User: The target is a PBS lyase, possibly a single domain of it: MNHSSSKAGAPREPDLPPYRVVLAETDWGSLQTAFGNGECLPKVLARLLEPDPKVQVTALSELSELVGHQNSIYEATAPVAMYVAGILTHPAAMTLRPYHNVPIRATLLNWLGSTAYDASDEIVGRTERYFPGFLAPGTIVASFRDLRPMLFPAVAPFLQDSHEDVREAAGLAALILAEHPALAQHRDHLAVHARRILDTSSDALNRRVAWKALKAWGHDVTDIEPFQEEPWDCGPHSDGRRGDLEPPF
The starting binder is a nanobody: EVQLVESGGGLVEAGGSLRLSCVASGLTSNIILLAWFRQVPGQEREFVSHINVADDSTYYADSVKGRFTISRDNAKNAMYLQMNELKPDDTAVYYCAAYEISAGPTGERKMKIFWGQGTQVTVSS

This is the structural model for those sequences.
Amino acid sequence: MNHSSSKAGAPREPDLPPYRVVLAETDWGSLQTAFGNGECLPKVLARLLEPDPKVQVTALSELSELVGHQNSIYEATAPVAMYVAGILTHPAAMTLRPYHNVPIRATLLNWLGSTAYDASDEIVGRTERYFPGFLAPGTIVASFRDLRPMLFPAVAPFLQDSHEDVREAAGLAALILAEHPALAQHRDHLAVHARRILDTSSDALNRRVAWKALKAWGHDVTDIEPFQEEPWDCGPHSDGRRGDLEPPF
Amino acid sequence: EVQLVESGGGLVEAGGSLRLSCVASGLTSNIILLAWFRQVPGQEREFVSHINVADDSTYYADSVKGRFTISRDNAKNAMYLQMNELKPDDTAVYYCAAYEISAGPTGERKMKIFWGQGTQVTVSS
């Protein structure tokens, strides 16, 4: 529930509903996943709270197939993301994976970051270049992007986590979420985390996201090699072996 | 691999109707948009319409809005373009397209468009 009166000037991010409310009040059967409606999702989500890292990782893998299949956003993706964000503070998120001693919390944060990336300015902007109206109001992608201010406060505390993998996963998620204009006040602080990722991470996606955020927000990146846009692959097999890189516009 | 086969093109009088079909095979890939484009020889390929696979939301070029309807049959991985009130300016080769996003080796997203061979639509005055 609400513990702060938000009349003190700067707008605050909307409150994320408790995960139990998200679970109970979502009409899962009316929502599409990659493989039918979402009526199975409550059972999968409940397994994230079992303090057994094998069960939790398997459940998250199943969620990725259902609501993140082939890097897509589905109707059910939004309430799943709300649930996952809502359990970041749950004791089950502190469970350690056996071979790396990485808390499940880091895995959940990476899932949130990767999922948000599929609706990011980079991905949507590249898509709209060729398919006008992809981000039109009322689309699933637009609706998911509207959640970013609600999700950000759930992620932000973990930017200071004692575990390095949790901090980096929180940084990735926070950087992508802060593309939303309502979160612009956080961007200068997040630049510190983006710099840390560029200085310390070997993860190519995390480094790409950090670099693009710094550049988009007006920070100096001239000492770092620019990331190139992935070549457009539009080579039909009509009669040639060479790929034509001619976009449809 | 995704392959697209268009059908339903032909010759029609102005004011008439045609229904184009596009059937996808190789259903192992995840496509996020299905679309129709058209091309007059010597001109660039023009966007006509798309439908989002996740929510069936649709979008149309202004030149066809209100006359053309895109739809699909989820069970058959098929897409349709109902074309009404056809005009001579609608004469073109119509292409079905499928848009895929996948993850590359480093987690970077790759975008790919699969094209059909095209079907001719000719609208006579």
Where do they meet?

Advisor: The nanobody's three CDR loops and some framework residues cover the target's Gln70 to Tyr74, a helical stretch from Ser114 to Thr127, the loop from Phe131 to Phe134, and parts of the tail. Numbering is sequential along each chain, not by an antibody scheme. All structures and binding changes here are computed predictions, not lab measurements.

User: The first candidate has Y99H and I101T, in CDR3. Tyr99 hydrogen-bonds to the target's Thr127 and packs against Phe131 and Trp232, while Ile101 rests on the target's Asn71. Rate the pair's effect on binding.

Advisor: Very harmful, most likely. No reliable binding pose emerges. Both replacements are smaller and more polar, which may loosen the packing, but their effects can't be separated. The starting sequence remains the working design.

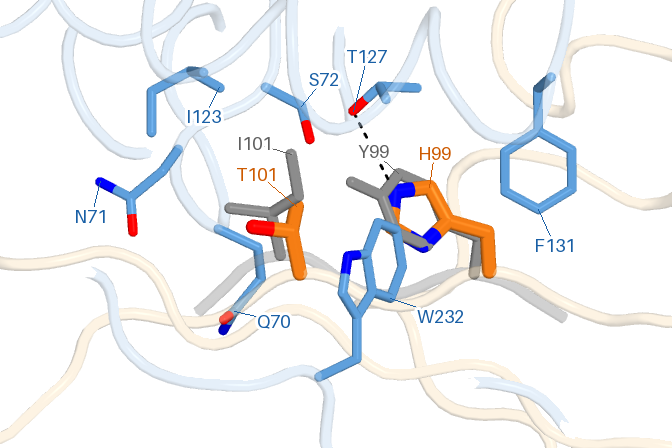
Y99H and I101T near the target's Asn71, Thr127, Phe131 and Trp232, with old side chains gray, new ones orange and target residues blue. In every panel, a dashed line is a polar contact in that particular model; the discussion ignores those that don't recur across predictions.

User: In CDR2, Tyr59 lies against the target's Pro132 and Gly133. Does binding rise after Y59I?

Advisor: No, it is predicted to fall sharply, with no dependable pose. A flat ring suits proline and the exposed backbone of glycine, and branched isoleucine probably can't cover them as well.

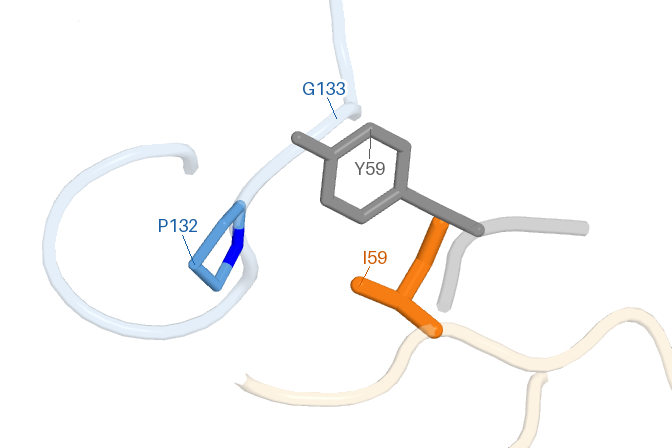
Y59I beside the target's Pro132 and Gly133.

User: Leu33 in CDR1 packs against the target's Phe131 and Phe134. Arg109 in CDR3 forms a salt bridge with the target's Asp118, hydrogen-bonds to Ser114 and touches Asn71, Tyr117 and Ile123. How would binding shift with L33Y and R109K?

Advisor: It would likely weaken greatly, and the binder's placement becomes uncertain. Tyrosine may crowd the phenylalanines, and lysine keeps the charge but lacks arginine's spread of hydrogen-bond donors. Either could be responsible.

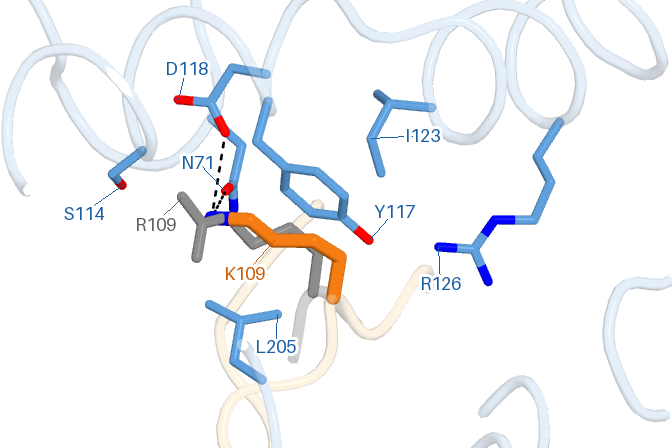
R109K among the target's Asn71, Ser114, Tyr117, Asp118 and Ile123.

User: Ile32 in CDR1 touches the target's Ser72 and Phe134, and Tyr59 covers Pro132 and Gly133. Rate I32T with Y59D.

Advisor: Strongly harmful, by prediction, with no trustworthy pose. Both mutations put small polar groups against partly nonpolar surface, and losing the ring at 59 might be enough by itself.

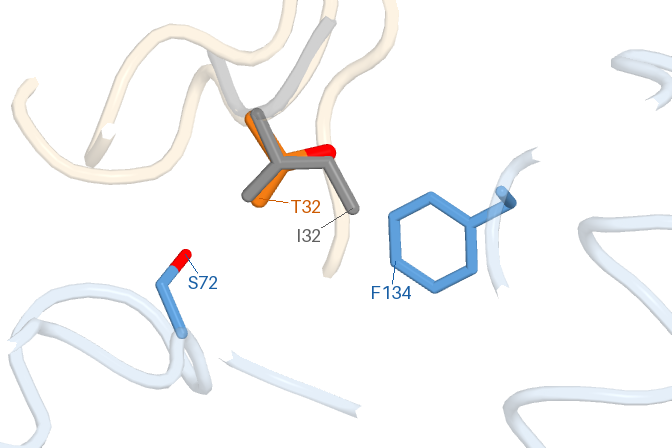
I32T by the target's Ser72 and Phe134, with the variant laid onto the earlier design's pose.

User: Back to Ile101, which leans on the target's Asn71. Does I101H alone raise binding?

Advisor: No, predicted binding drops steeply and the complex has no well-defined arrangement. One contact hardly explains so much, though a rigid polar ring may fit poorly where isoleucine sits.

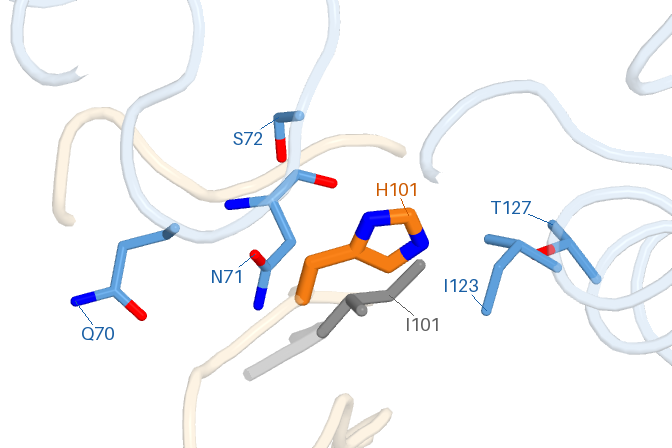
I101H near the target's Gln70, Asn71 and Ser72.

User: In CDR1, Asn30 touches the target's Gln70, and Leu33 meets Phe131 and Phe134. What would N30F with L33A do?

Advisor: Binding would probably be much weaker, and no credible pose is found. Alanine could leave a gap beside the phenylalanines, though the bulky newcomer at 30 may also contribute.

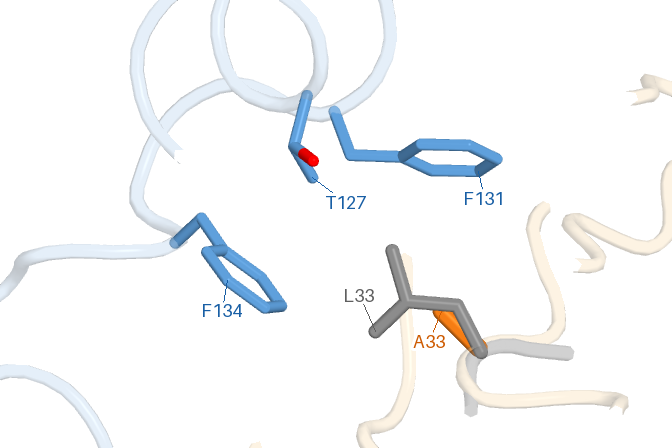
L33A near the target's Thr127, Phe131 and Phe134.

User: Rate I32L with Y59E, again replacing the residues on the target's Ser72 and Phe134 and on its Pro132 and Gly133.

Advisor: Harmful, most likely, although a pose survives. Leu32 keeps Phe134 but loses Ser72, and Glu59 keeps Gly133 but loses Pro132. The binder's Ile113 picks up the target's Tyr130. Thinner packing at both mutated sites plausibly explains the decline.

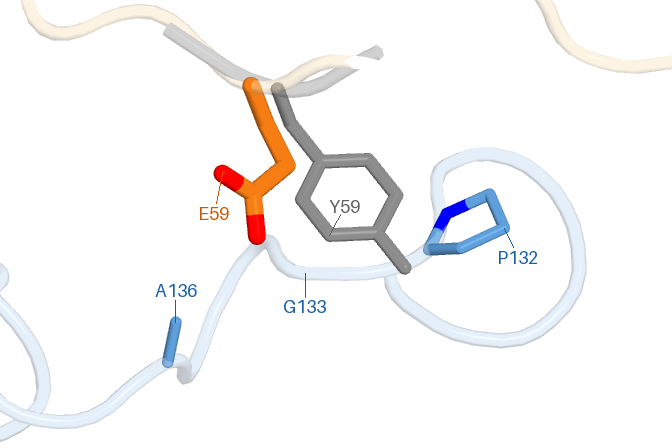
Y59E beside the target's Pro132, Gly133 and Ala136.

User: Asp55 in CDR2 sits against the target's Ile140. Determine whether binding rises after D55T.

Advisor: No, it stays about flat in the prediction. Thr55 still touches Ile140, suggesting that this contact needs no charge. The binder's Ile113 and Trp115 add contacts with the target's Tyr130 and Pro247, to no clear benefit. The working design is still the starting one.

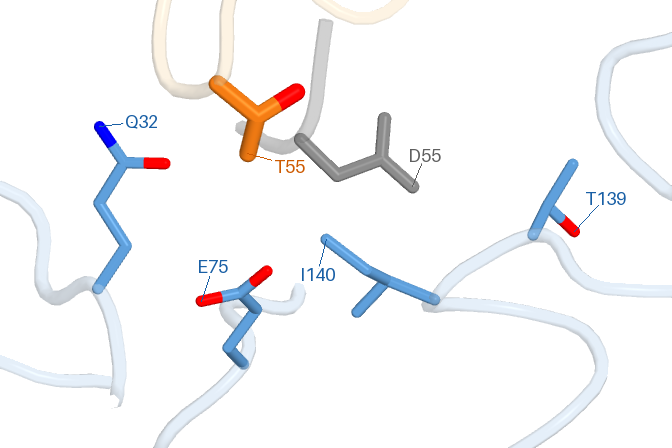
D55T near the target's Thr139 and Ile140.

User: Met111 in CDR3 packs among the target's Ile123, Arg126 and Trp232. How would binding respond to M111V?

Advisor: It would likely weaken severely, leaving no reliable pose. Valine is hydrophobic too, but probably too short to span those residues.

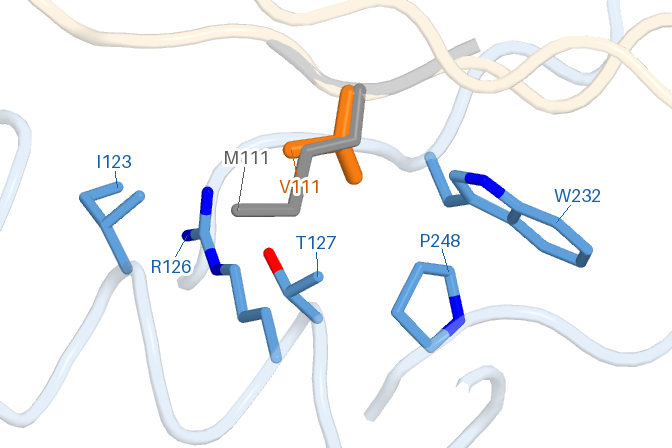
M111V among the target's Ile123, Arg126 and Trp232.

User: Rate M111R, a longer side chain for that same pocket.

Advisor: Very harmful, most likely, again without a convincing pose. Arginine has the reach, but it would bring positive charge near the target's Arg126 and into largely nonpolar packing.

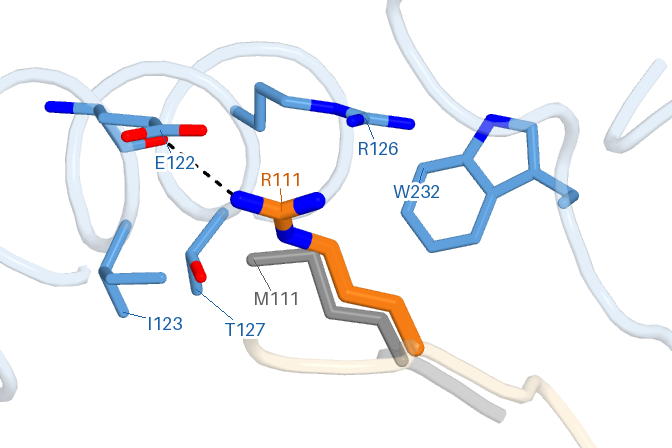
M111R near the target's Glu122, Ile123, Arg126 and Trp232.

User: Next door, Lys112 forms a salt bridge with the target's Asp233. Does binding rise after K112P?

Advisor: No, it is expected to fall a long way, and the pose is unresolved. The salt bridge goes, but proline also constrains the backbone, which might disturb the hydrogen bond between the main chains of binder Ile113 and target Asp233.

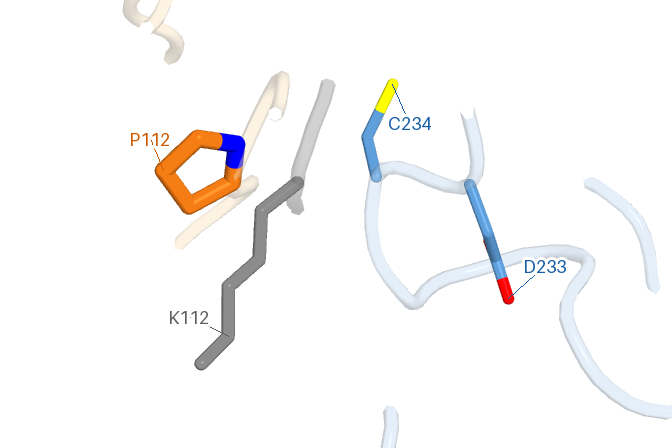
K112P beside the target's Asp233 and Cys234.

User: How would binding shift if that Asp233 partner took on K112Y instead?

Advisor: It would probably strengthen. The pose shifts, and Tyr112 packs against the target's Asp233 and Gly243. The binder's framework Arg45 engages the tail from Leu245 to Pro247, and its Glu108 moves away from the target's like-charged Glu230. The salt bridge thus looks dispensable, with a broad ring suiting the tail and proline's problem more likely its backbone. K112Y enters the working design.

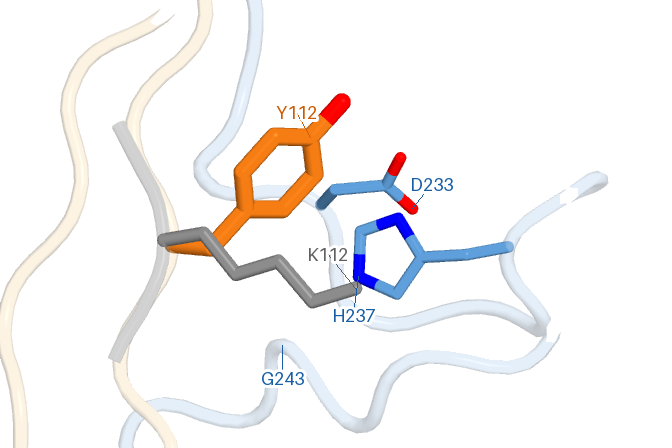
K112Y near the target's Asp233, His237 and Gly243.

User: In CDR2, Asn52 only grazes the target's Phe134, and Ala54 touches Tyr74. Rate N52Y with A54P.

Advisor: Beneficial, most likely. Tyr52 packs against the target's Phe134, Ile140 and Val141 and hydrogen-bonds to the backbone of Ile73, while Pro54 keeps the Tyr74 contact. The binder's Arg45 and Trp115 lose some tail contacts. Tyrosine seems to fill a hydrophobic recess and proline may stiffen the loop, but neither is tested alone. Both are carried forward.

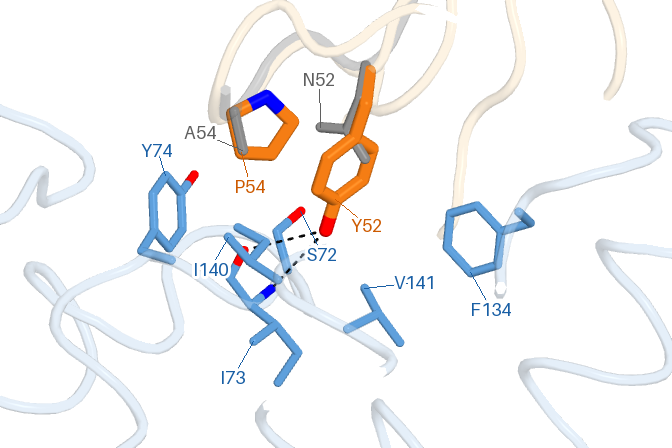
N52Y and A54P among the target's Ile73, Tyr74, Phe134, Ile140 and Val141.

User: Glu100 in CDR3 makes only glancing contact with the target's Arg241. Does E100Y raise binding?

Advisor: Yes, it rises in the prediction, though Tyr100 merely brushes the target's Gln70. The pose shifts: binder Ile32 settles on target Ser72, and binder Asp55 hydrogen-bonds to the backbone of target Ile140. The binder's Thr106 and Lys110 lose the target's Ala204 and Trp232. Tyr100's own contacts don't explain the gain, so it may be indirect. E100Y joins the working design.

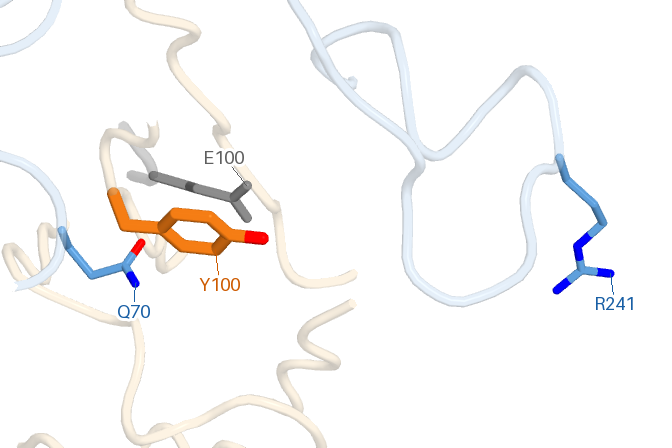
E100Y with the target's Gln70 and Arg241.

User: Ile31 in CDR1 has no lasting target contact, and Met111 now touches the target's Ile123 and Arg126. How would binding change with I31P and M111F?

Advisor: It would probably stay about the same. Pro31 makes no stable contact either, while Phe111 keeps both partners and adds the target's Trp232. As the pose shifts, the binder's Ser29 and Tyr112 gain contacts, but CDR1 loses hold of the target's His69 and Ser72. Position 111 seems to accept a large nonpolar side chain, at least in this pair. Neither mutation is kept.

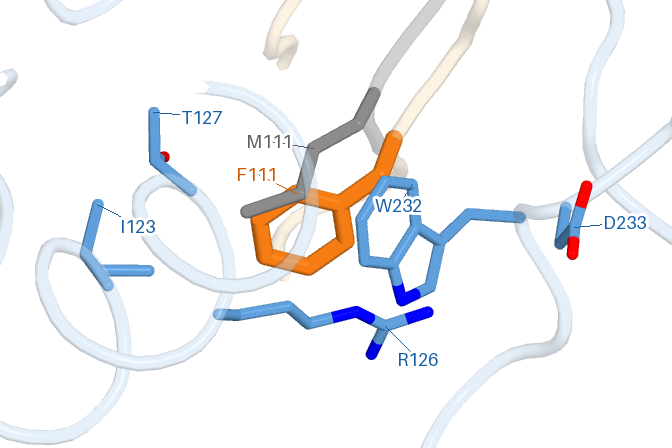
M111F among the target's Ile123, Arg126 and Trp232.

User: Asp55 now packs against the target's Ile140 and hydrogen-bonds to its backbone, and Ser102 in CDR3 skims the target's Gln70 and Asn71. Rate D55L with S102M.

Advisor: Harmful, most likely. Leu55 touches the target's Gln32, Glu75 and Ile140 but loses the hydrogen bond, and Met102 only brushes Asn71. The pose moves, trading several contacts elsewhere. Leucine may be a poor match for that partly polar edge, although S102M could share the blame.

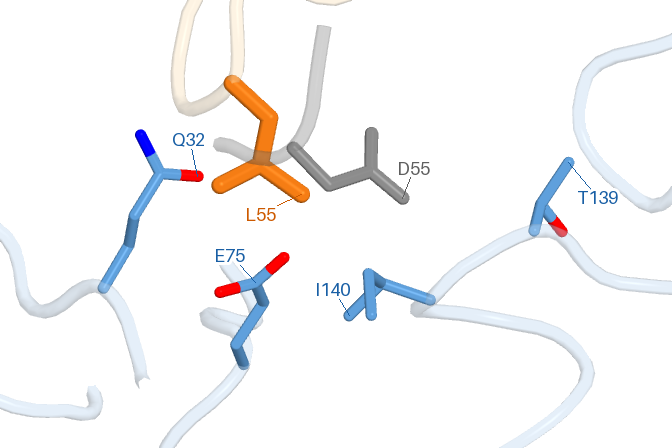
D55L near the target's Gln32, Glu75 and Ile140.

User: Tyr99 still hydrogen-bonds to the target's Thr127 and packs against Phe131. Does binding rise after Y99L?

Advisor: No, it is predicted to fall. Leu99 touches the target's Phe131 and Trp232 but loses Thr127. Elsewhere, binder Asn30 gains a hydrogen bond to target Gln70, and binder Trp115 loses target Phe249. Hydrophobic bulk apparently can't replace tyrosine's ring and hydroxyl together.

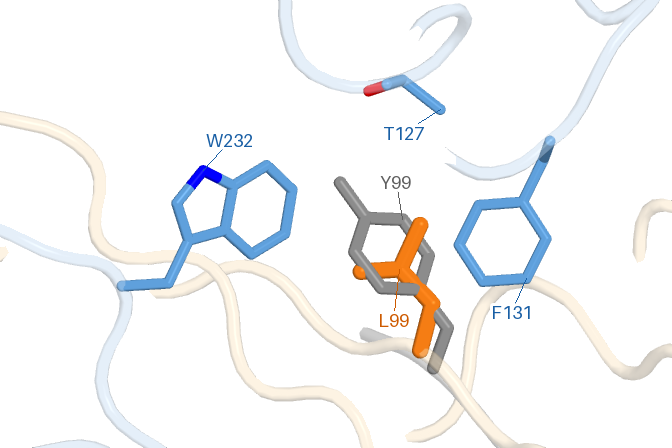
Y99L among the target's Thr127, Phe131 and Trp232.

User: Which design comes out best overall?

Advisor: The working design with K112Y, N52Y, A54P and E100Y. Its modelled interface is confident, and it is predicted to bind far better than the start.
Its sequence is: EVQLVESGGGLVEAGGSLRLSCVASGLTSNIILLAWFRQVPGQEREFVSHIYVPDDSTYYADSVKGRFTISRDNAKNAMYLQMNELKPDDTAVYYCAAYYISAGPTGERKMYIFWGQGTQVTVSS

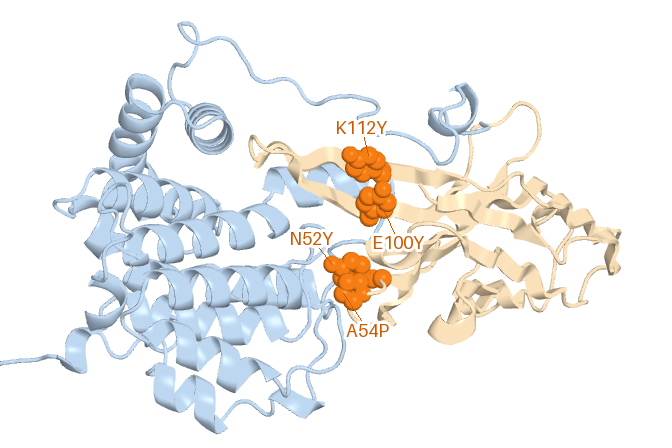
The whole final complex, with the target pale blue, the binder pale orange and side chains that differ from the start as orange spheres.

User: What does this target want from a binder?

Advisor: The predictions favor nonpolar and aromatic cover for the target's Phe131 to Phe134 loop, supplied by the binder's Leu33, Ala35, Phe37, Phe47, His50 and Tyr59. They favor tyrosine at binder positions 52 and 99, where the ring packs and the hydroxyl can reach the target's Ile73 backbone or Thr127. Pro54 accompanies Tyr52, and a small polar residue suits 55.

In CDR3, they favor isoleucine at 101, a large nonpolar side chain at 111, and tyrosine at 112, which ends up against the target's Cys234 and Gly235. Tyr100 helps for less clear reasons. Arg109, anchored to the target's Ser114 and Asp118, looks worth keeping, though it is never changed alone, and the same caveat applies to Ile32 and Leu33.

The predictions argue against removing the ring at 59 or 99, histidine at 101, a short or positively charged residue at 111, and proline at 112.